Target, dTDP-4-dehydrorhamnose 3,5-epimerase from Bacillota: MYQLHKTKIDGCLELTPNIFNDHRGISIKPFHSDFFQTLGVEHNFNEDLMVISHKGVLRGMHLQNPPLQQAKLIYCASGSIFDVAVDVRKNSPTYGQHVAFYVDAVKHNIVYIPSGLAHGYLVLEDCTTVIYKMSSVYSPGLESGFRWDSAAIPWPVQNPILSDKDKSLPGFNDFVSIF

Starting design, a 94-residue minibinder: HLTPRHDVGAIFNRHAPRVFLEVVREAGDVSEAELRRRFHARAERRLERLAAAQGISPATFRRIFRQLEKIADGYLDAYAAHGGLTPELEALFR

Predicted complex (target, then binder):
């Protein structure tokens, strides 16, 4: 079972799973199809991705365009991140707004990001392992996004480590959403 | 607050998948590069006319549409992954 926390952005959720503990250690169910069915959200996940990063790495802001749009389930297997979603659904009352979460492998909290939100995170600890479950497989031609520092996100970092691709993303004011 | 970016994005989302299906249905045994060329040309023409009907200048439309051009690569990747025009591909682009 999970504790569910809704956010101001419709469909973007935070979940805290039950932690089962015995003399051998702990077990956690980051995803359970029966529970996610009761939420009424897209949860047919077709690709998992594991990303291991150094402290100070920032990845984002990313989304994948229709018809292979992605809902995402995100959690830390180790370490911690400052995780951010930005609403880019044009008809949404929260278009252009963000929500942020501290996600870690102590609370084991999980973020659900529906299709039409851009996603990024800042890695807060060395050797942080982020796990994604995504509803559509990766399609490089459908990748889209905007620069991390262009959407008024209060990142707790001055000089993040960025890929060349992420450095070259357009600013949010130039970003074209098709959602 | 509607902007030209939002309008062109909406036009693309509504119409580009249909244009893609039209192009692949009409195509015989042609290369993916030729499909890409045919899709791009038809999408640009049709969407430009729709944008013009909403008061968007050709120069503004072309500047914004350039940001969306790589989506053709994603459409073609989906086409290739399905092995061509299948009921599953059609459902994806409906």
């Amino acid at each position: 079972m999970y504790q569910l926390h809704k956010t101001k952005i419709d469909g973007c959720l935070e979940l805290t799973p039950n932690i089962f503990n015995d003399h051998r250690g702990i077990s956690i169910k980051p995803f359970h199809s029966d529970f996610f069915q009761t939420l009424g959200v897209e949860h047919n996940f077709n690709e998992d991705l594991m990303v291991i990063s150094h402290k100070g790495v920032l990845r984002g802001m990313h989304l994948q365009n229709p018809p292979l749009q992605q809902a995402k389930l995100i959690y830390c297997a180790s370490g911690s991140i400052f995780d951010v979603a930005v609403d880019v659904r044009k008809n949404s009352p929260t278009y252009g707004q963000h929500v942020a979460f501290y996600v870690d492998a102590v609370k084991h909290n999980i973020v659900y990001i529906p299709s039409g939100l851009a996603h990024g995170y800042l890695v807060l600890e060395d050797c942080t392992t982020v796990i994604y479950k995504m509803s559509s497989v990766y399609s490089p031609g459908l990748e889209s996004g905007f620069r991390w520092d262009s959407a008024a996100i209060p990142w707790p970092v001055q000089n993040p480590i960025l890929s060349d691709k992420d450095k070259s993303l357009p600013g949010f004011n130039d970003f074209v959403s098709i959602f | 607050h509607l902007t030209p970016r939002h309008d062109v994005g909406a036009i693309f989302n509504r119409h580009a998948p249909r244009v893609f299906l039209e192009v692949v249905r009409e195509a015989g045994d042609v290369s993916e590069a030729e499909l890409r060329r045919r899709f791009h040309a038809r999408a640009e023409r049709r969407l430009e006319r729709l944008a013009a009907a909403q008061g968007i200048s050709p120069a503004t439309f072309r500047r914004i549409f350039r940001q969306l051009e790589k989506i053709a690569d994603g459409y073609l990747d989906a086409y290739a992954a399905h092995g061509g025009l299948t009921p599953e591909l059609e459902a994806l682009f409906r």

The site on the target consists mostly of loops. Helix 1 of the binder meets the target's C-terminal stretch, Asn173 to Ile178, along with target Lys90 and Tyr95. Helix 3 runs from that same stretch past target Leu142 to target Pro67, and helix 4 lies against target Pro67 and Leu68.

Every structure and every effect on binding described here comes from computation, not from experiment. Each design is compared with its parent, the best design up to that point.

## Design 1: position 92

With p.Leu92Glu in helix 4, predicted affinity falls sharply, and the starting design remains the parent. Binder Leu92 rests against target Leu68, a pairing of aliphatic side chains. The mutant cannot be placed reliably on the target, so the contacts of Glu92 are unknown. A plausible cost is that a carboxylate must shed water to approach this nonpolar patch and receives little in return.

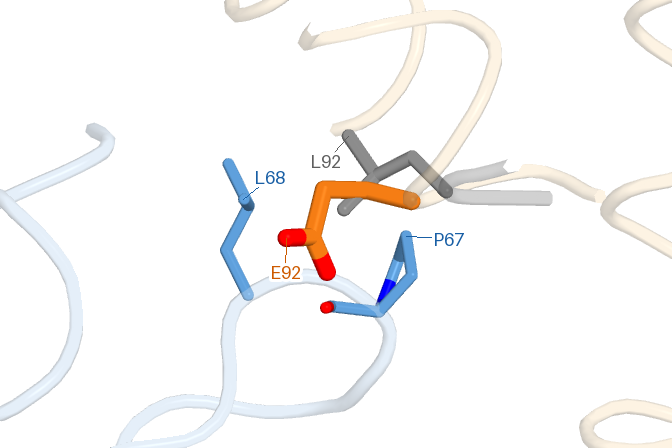
The site of p.Leu92Glu, with the old side chain in gray, the new one in orange, and target Pro67 and Leu68 in blue. In every panel, a dashed line is a polar contact in that particular model; the discussion ignores those that don't recur across predictions.

## Design 2: positions 71 and 74

The helix 3 pair p.Ile71Met and p.Gly74Ile greatly underperforms in silico and is dropped. In the parent, binder Ile71 contacts target Leu142, while binder Gly74 only grazes target Ser139, Gly141 and Leu142. No dependable model of the mutant complex emerges. A branched side chain in place of glycine may crowd this target loop, but its effect cannot be separated from that of the longer, more flexible methionine.

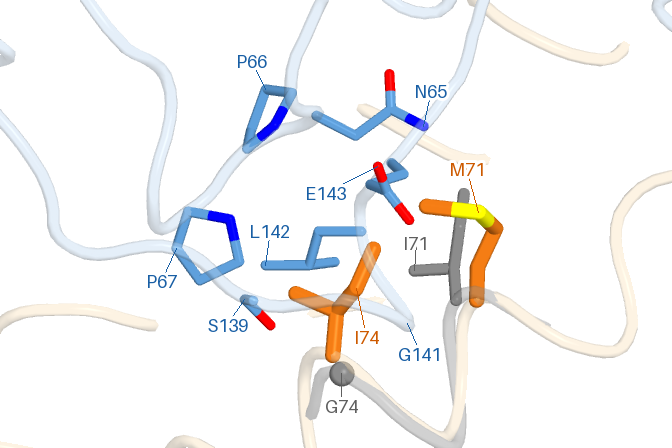
Mutations p.Ile71Met and p.Gly74Ile, laid onto the parent's pose, near target Asn65, Ser139, Gly141 and Leu142.

## Design 3: position 5

Predicted binding is weaker with p.Arg5Asn in helix 1, so the parent stays. Binder Arg5 hydrogen-bonds to the backbone of target Asn173 and Phe175 and lies along target Asp174 and Val176. Asn5 keeps the Phe175 bond and the Val176 contact but gives up the rest. Elsewhere, binder Leu68 separates from target Ile178, and binder Ile71 from target Leu142. The short amide probably cannot span as much of the target backbone as arginine does.

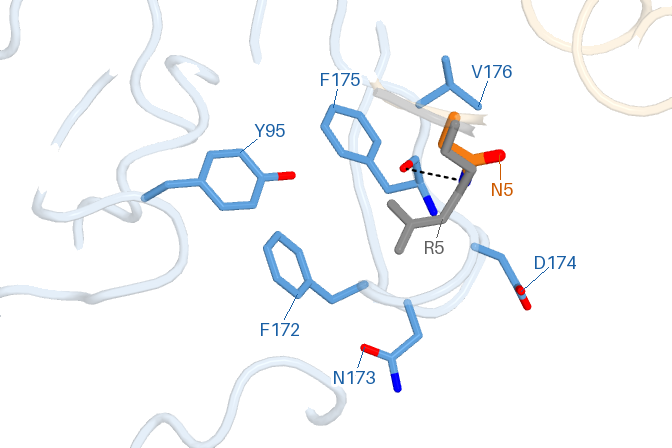
Mutation p.Arg5Asn beside target Asn173, Asp174, Phe175 and Val176.

## Design 4: positions 5 and 64

Combining p.Arg5His in helix 1 with p.Ile64Val in helix 3 is predicted to be very harmful, and neither is kept. Both original residues touch target Val176, and binder Arg5 also bonds to the nearby target backbone. Histidine lacks arginine's reach and valine is a carbon shorter than isoleucine, so the hold around Val176 may loosen from both helices. The mutant's position on the target is uncertain, as is each mutation's share of the loss.

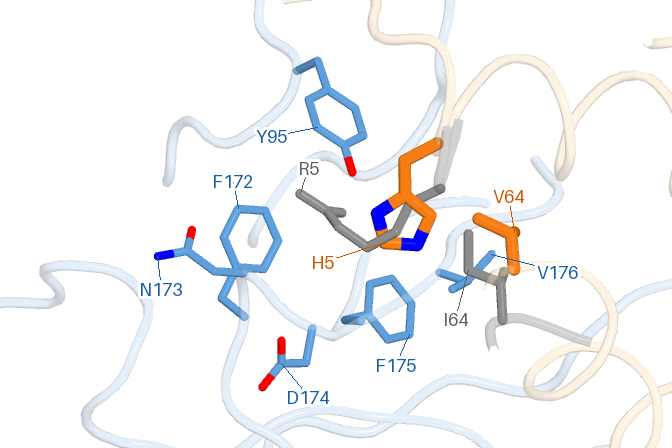
Mutations p.Arg5His and p.Ile64Val with target Tyr95 and the target stretch from Phe172 to Val176.

## Design 5: position 93

Computed binding goes down steeply with p.Phe93Val in helix 4, leaving the parent in place. Binder Phe93 sits against target Pro67, and aromatic faces generally pair well with proline rings. The valine variant yields no trustworthy bound arrangement. Since valine is also hydrophobic, the result suggests that this position needs the reach or flat surface of the ring as well.

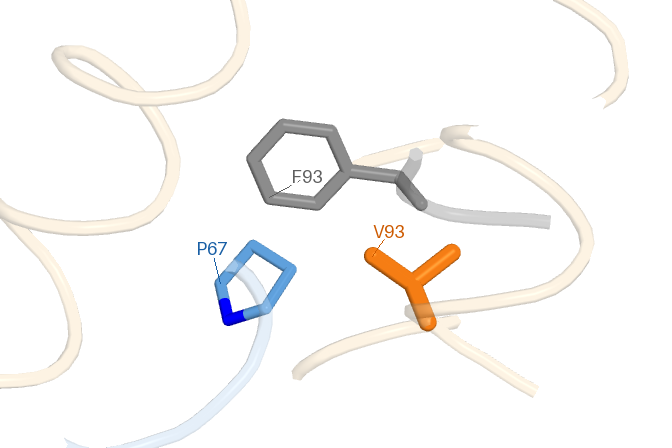
Mutation p.Phe93Val next to target Pro67.

## Design 6: position 78

With p.Ala78Leu in helix 3, predicted affinity rises, and this design becomes the parent. Binder Ala78 has no consistent contact with the target, whereas Leu78 reaches target Pro67 and Leu68. The larger side chain likely buries more of the nonpolar patch that helix 4 already touches. That gain apparently outweighs the loss of contact between binder Leu68 and target Ile178, and between binder Ile71 and target Leu142.

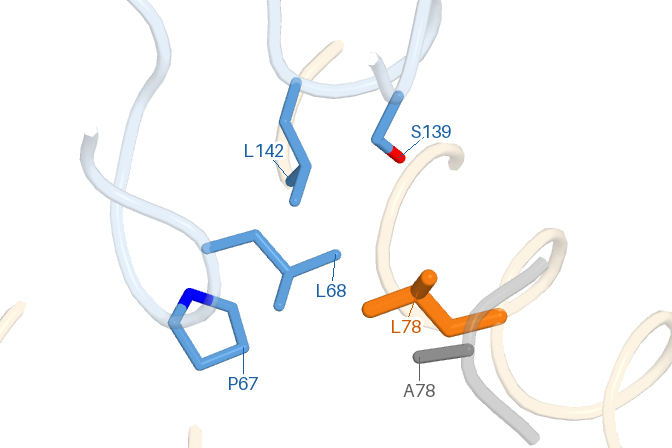
Mutation p.Ala78Leu among target Pro67, Leu68, Ser139 and Leu142.

## Design 7: position 78

At the same position, p.Leu78Phe makes predicted binding much weaker, and leucine is retained. Binder Leu78 fits against target Pro67 and Leu68, but the phenylalanine variant has no well-defined placement. Taken together, the three residues tried here suggest a space of limited size: alanine falls short of the target, leucine fills the gap, and a rigid aromatic ring is too bulky.

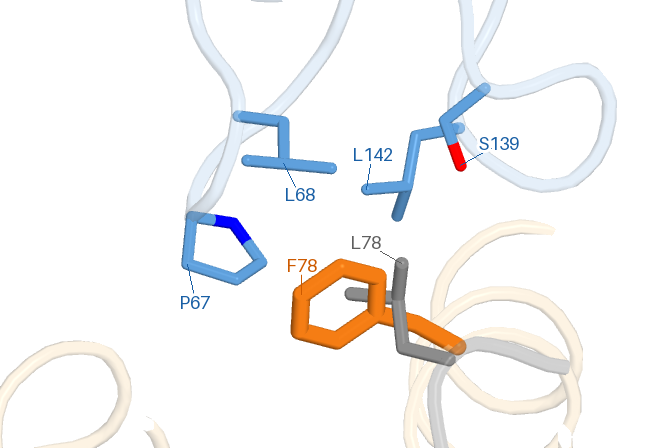
Mutation p.Leu78Phe with target Pro67, Leu68, Ser139 and Leu142.

## Design 8: positions 6 and 13

Together, p.His6Gln and p.Asn13Ala in helix 1 leave computed binding about the same, and the pair is not adopted. Binder His6 touches target Lys90 and Tyr95 and hydrogen-bonds to the tyrosine, while Gln6 merely rests against Tyr95. Binder Ala13 still touches target Ile178 but lacks the bond that Asn13 makes to its backbone. Binder Ile71 also leaves target Asn65, and binder Leu92 leaves target Leu68. From this design alone, the mutations could be individually neutral or could offset each other.

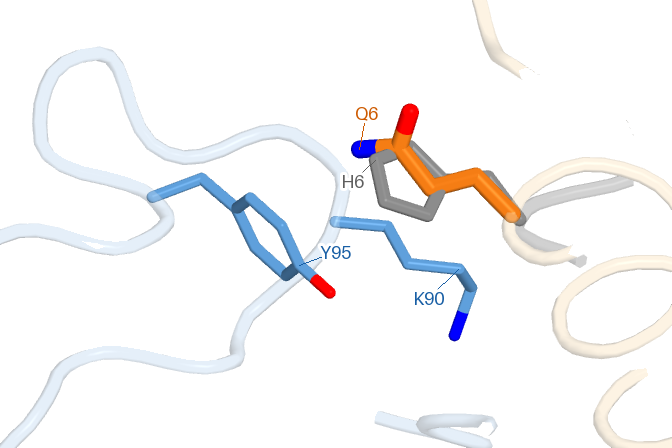
Mutation p.His6Gln beside target Lys90 and Tyr95.

## Design 9: position 12

The helix 1 mutation p.Phe12Asn underperforms by a wide margin in silico and is discarded. Binder Phe12 lies against target Ile178, which Asn12 scarcely reaches. The surroundings shift too: binder Arg5 and Leu68 gain packing with target Asn173 and Ile178, respectively, while binder Ile71 and Leu92 lose target Asn65 and Leu68. A small polar amide is probably a poor substitute for a ring that shields the isoleucine from water.

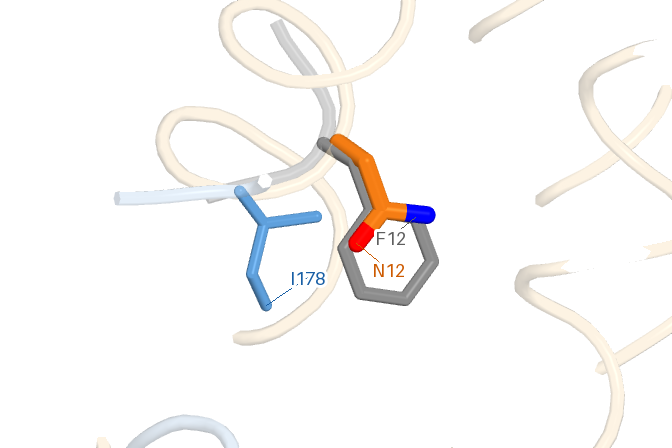
Mutation p.Phe12Asn next to target Ile178.

## Design 10: position 13

On its own, p.Asn13Ala is predicted to be helpful, and it joins Leu78 in the new parent. Binder Ala13 stays against target Ile178 while giving up asparagine's hydrogen bond to that residue's backbone. The contacts do not explain the gain. Alanine may stabilize helix 1, or the bond may not repay the cost of burying an amide. Because design 8 has the same parent and differs only by p.His6Gln, that mutation appears to cancel the benefit there.

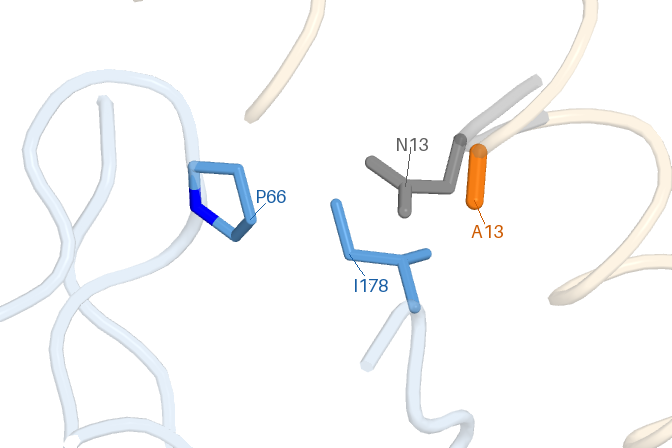
Mutation p.Asn13Ala with target Pro66 and Ile178.

## Design 11: positions 75 and 92

When p.Tyr75Asn in helix 3 accompanies p.Leu92Ile in helix 4, predicted affinity falls far below that of the parent, which stays. Binder Tyr75 bridges target Pro67 and Leu142, and binder Leu92 touches target Pro67 and Leu68. The mutant complex is too uncertain for contacts to be assigned. Losing an aromatic bridge between two target loops is the larger chemical change, although beta-branched isoleucine could also disturb helix 4, and neither mutation is tested alone.

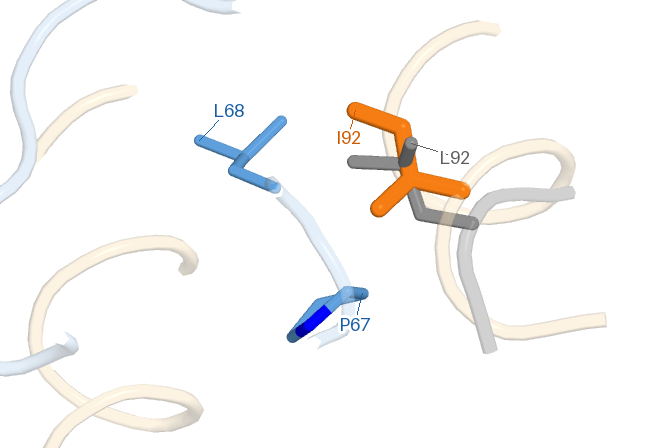
Mutation p.Leu92Ile beside target Pro67 and Leu68.

## Design 12: positions 71 and 74

The helix 3 mutations p.Ile71Ser and p.Gly74Leu give far weaker predicted binding and are not carried forward. In this parent, binder Ile71 contacts target Asn65 and Ile178, and binder Gly74 skims target Gly141 and Leu142. The variant finds no reliable position on the target. Serine removes nonpolar surface, while leucine adds bulk where the helix passes the loop. As in design 2, crowding at position 74 is plausible, but both designs also alter position 71.

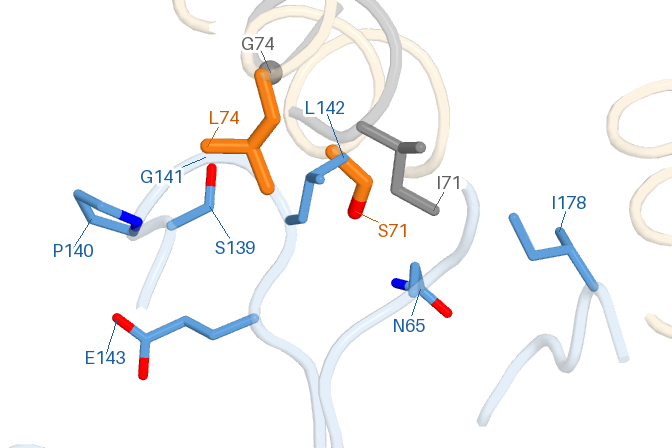
Mutations p.Ile71Ser and p.Gly74Leu, superimposed on the parent's pose, near target Asn65, Gly141, Leu142 and Ile178.

## Design 13: position 68

Mutation p.Leu68Gly in the binder's helix 3 is predicted to be severely harmful, and the parent is unchanged. Binder Leu68 leans on target Val176, whereas the glycine variant gives no credible model of the complex. Glycine removes the whole side chain and makes a helix more flexible, so both lost packing and a less stable binder may contribute.

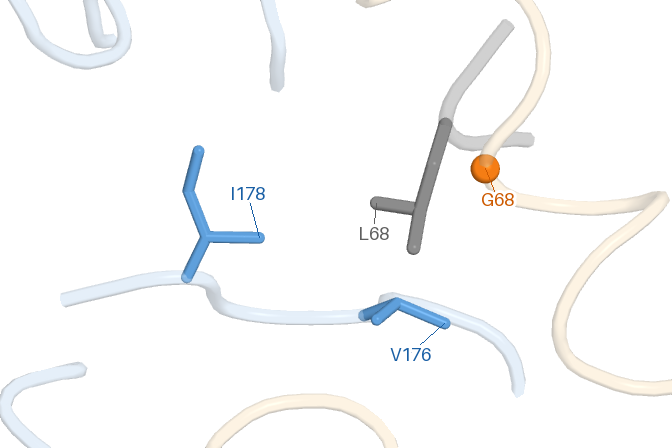
Binder mutation p.Leu68Gly with target Val176 and Ile178.

## Design 14: position 92

In helix 4, p.Leu92Arg is predicted to be harmless, with no clear gain, so the parent keeps leucine. Binder Leu92 contacts target Pro67 and Leu68. Arg92 still lies against target Leu68 and hydrogen-bonds to the backbone of target Pro67. Its long aliphatic stem seems to stand in for leucine while its tip finds a polar partner. Glutamate, tried on an earlier parent, is shorter and cannot donate such a bond, which may explain why the two charged residues fare so differently.

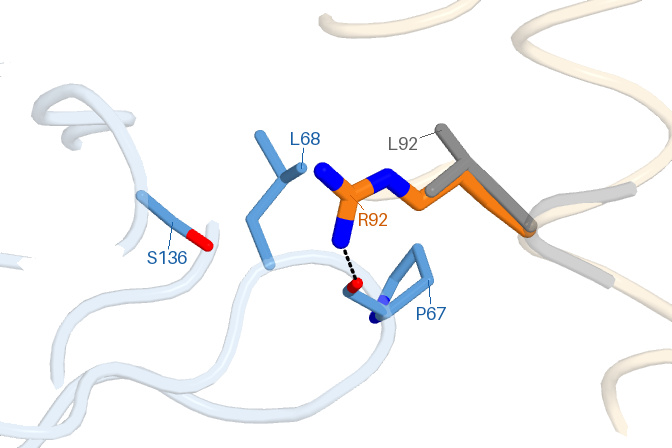
Mutation p.Leu92Arg near target Pro67, Leu68 and Ser136.

## Design 15: positions 7 and 10

With p.Asp7Leu and p.Ala10Asp in helix 1, computed binding goes up, and both pass into the new parent. Binder position 7 has no persistent target contact with either residue, and position 10 only brushes target Lys90 before and after. Elsewhere, binder Leu68 regains target Ile178, binder Ile71 loses target Asn65 and Ile178, and binder Leu92 loses target Leu68. These contacts offer no clear explanation. Asp10 may attract the lysine at a distance, and Leu7 may favor the helix, but neither can be credited separately.

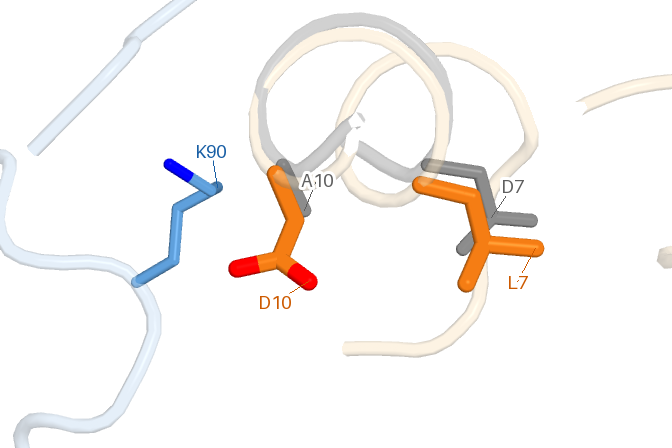
Mutations p.Asp7Leu and p.Ala10Asp shown with target Lys90.

## Design 16: position 9

Introducing p.Gly9Phe in helix 1 makes predicted affinity fall markedly, and glycine stays. Binder Gly9 makes only glancing contact with target Lys90, Val176, Ser177 and Ile178, whereas Phe9 presses against Lys90, Val176 and Ser177. Helix 3 changes partners as well. Binder Ile64 and Gln67 lose their packing with target Val176, and binder Leu68 loses target Ile178, while binder Ile71 picks up both target residues and binder Asp77 meets target Gly141. The ring appears to act as a wedge, making its own contacts at the expense of the surrounding fit.

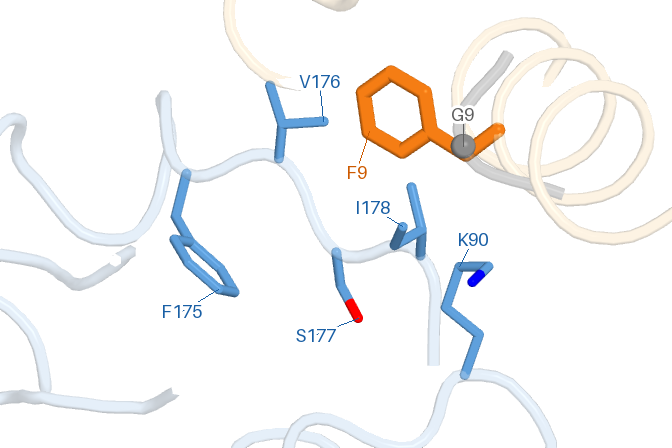
Mutation p.Gly9Phe among target Lys90, Val176, Ser177 and Ile178.

## Design 17: positions 6 and 92

The design carrying p.His6Gln in helix 1 and p.Leu92Asp in helix 4 underperforms in silico and is set aside. Binder Gln6 again touches target Tyr95 without histidine's hydrogen bond or its contact with target Lys90. Binder Asp92, like the leucine it replaces, touches target Pro67.

Binder Arg5 trades its bond to the backbone of target Phe175 for a backbone bond and a salt bridge with target Asp174. Binder Ile71 gains target Asn65, while binder Leu68 and Lys70 lose packing with target Ile178 and Gly141. The decline fits both the inferred cost of Gln6 and a poor tolerance for acids at position 92, though their shares are unresolved.

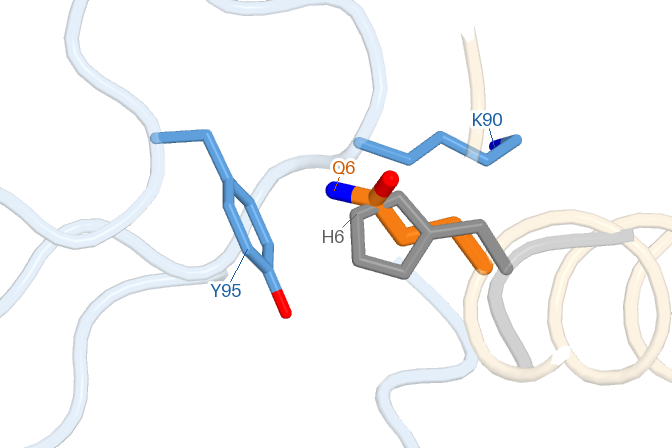
Mutation p.His6Gln with target Lys90 and Tyr95.

## Design 18: positions 5 and 68

Pairing p.Arg5Leu in helix 1 with p.Leu68Val in helix 3 weakens predicted binding, and neither is adopted. Binder Leu5 touches only target Asp174, without arginine's bonds to the backbone of target Asn173 and Phe175 or its packing against Asn173 and Val176. Binder Val68 keeps target Val176 but no longer reaches target Ile178. Either loss could matter, and the first agrees with design 3 in suggesting that position 5 benefits from a long hydrogen-bond donor.

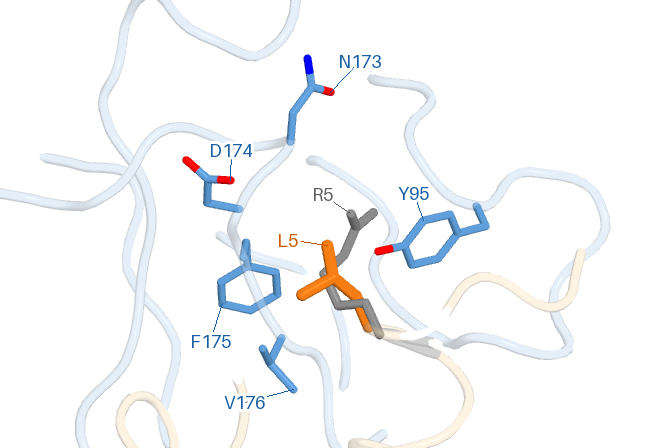
Mutation p.Arg5Leu beside target Asn173, Asp174, Phe175 and Val176.

## The final design and the target's preferences

Design 15 is the best overall and far outperforms the starting design in silico. It carries p.Asp7Leu, p.Ala10Asp, p.Asn13Ala and p.Ala78Leu.

Final sequence: HLTPRHLVGDIFARHAPRVFLEVVREAGDVSEAELRRRFHARAERRLERLAAAQGISPATFRRIFRQLEKIADGYLDLYAAHGGLTPELEALFR

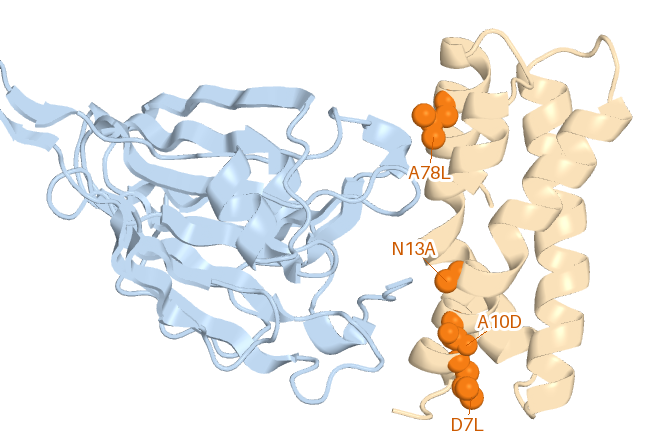
The whole final complex, with the target in pale blue, the binder in pale orange, and side chains that differ from the start as orange spheres.

The predictions favor a binder that covers two nonpolar patches with well-sized side chains. At target Val176 and Ile178, they favor an aromatic ring at binder position 12, leucine at 68 and a small alanine at 13, with binder Ile64 and Gln67 alongside. At target Pro67 and Leu68, they favor phenylalanine at binder position 93 and leucine at 78, with binder Tyr75 bridging to target Leu142. Binder position 92 accepts leucine or arginine.

The modelled polar contacts go largely to the target backbone, through binder Arg5, Gln67 and Lys70, of which only Arg5 is tested. Histidine is preferred to glutamine at binder position 6, where it bonds to target Tyr95. Binder Leu7 and Asp10 are favored as a pair, despite little direct contact.

The predictions argue against shrinking the side chains at binder positions 5, 12, 68 and 93, placing an acid at 92, or putting phenylalanine at 9 or 78. They support keeping glycine where the binder passes close to the target, at position 9 and, less certainly, at 74, which is changed only together with Ile71.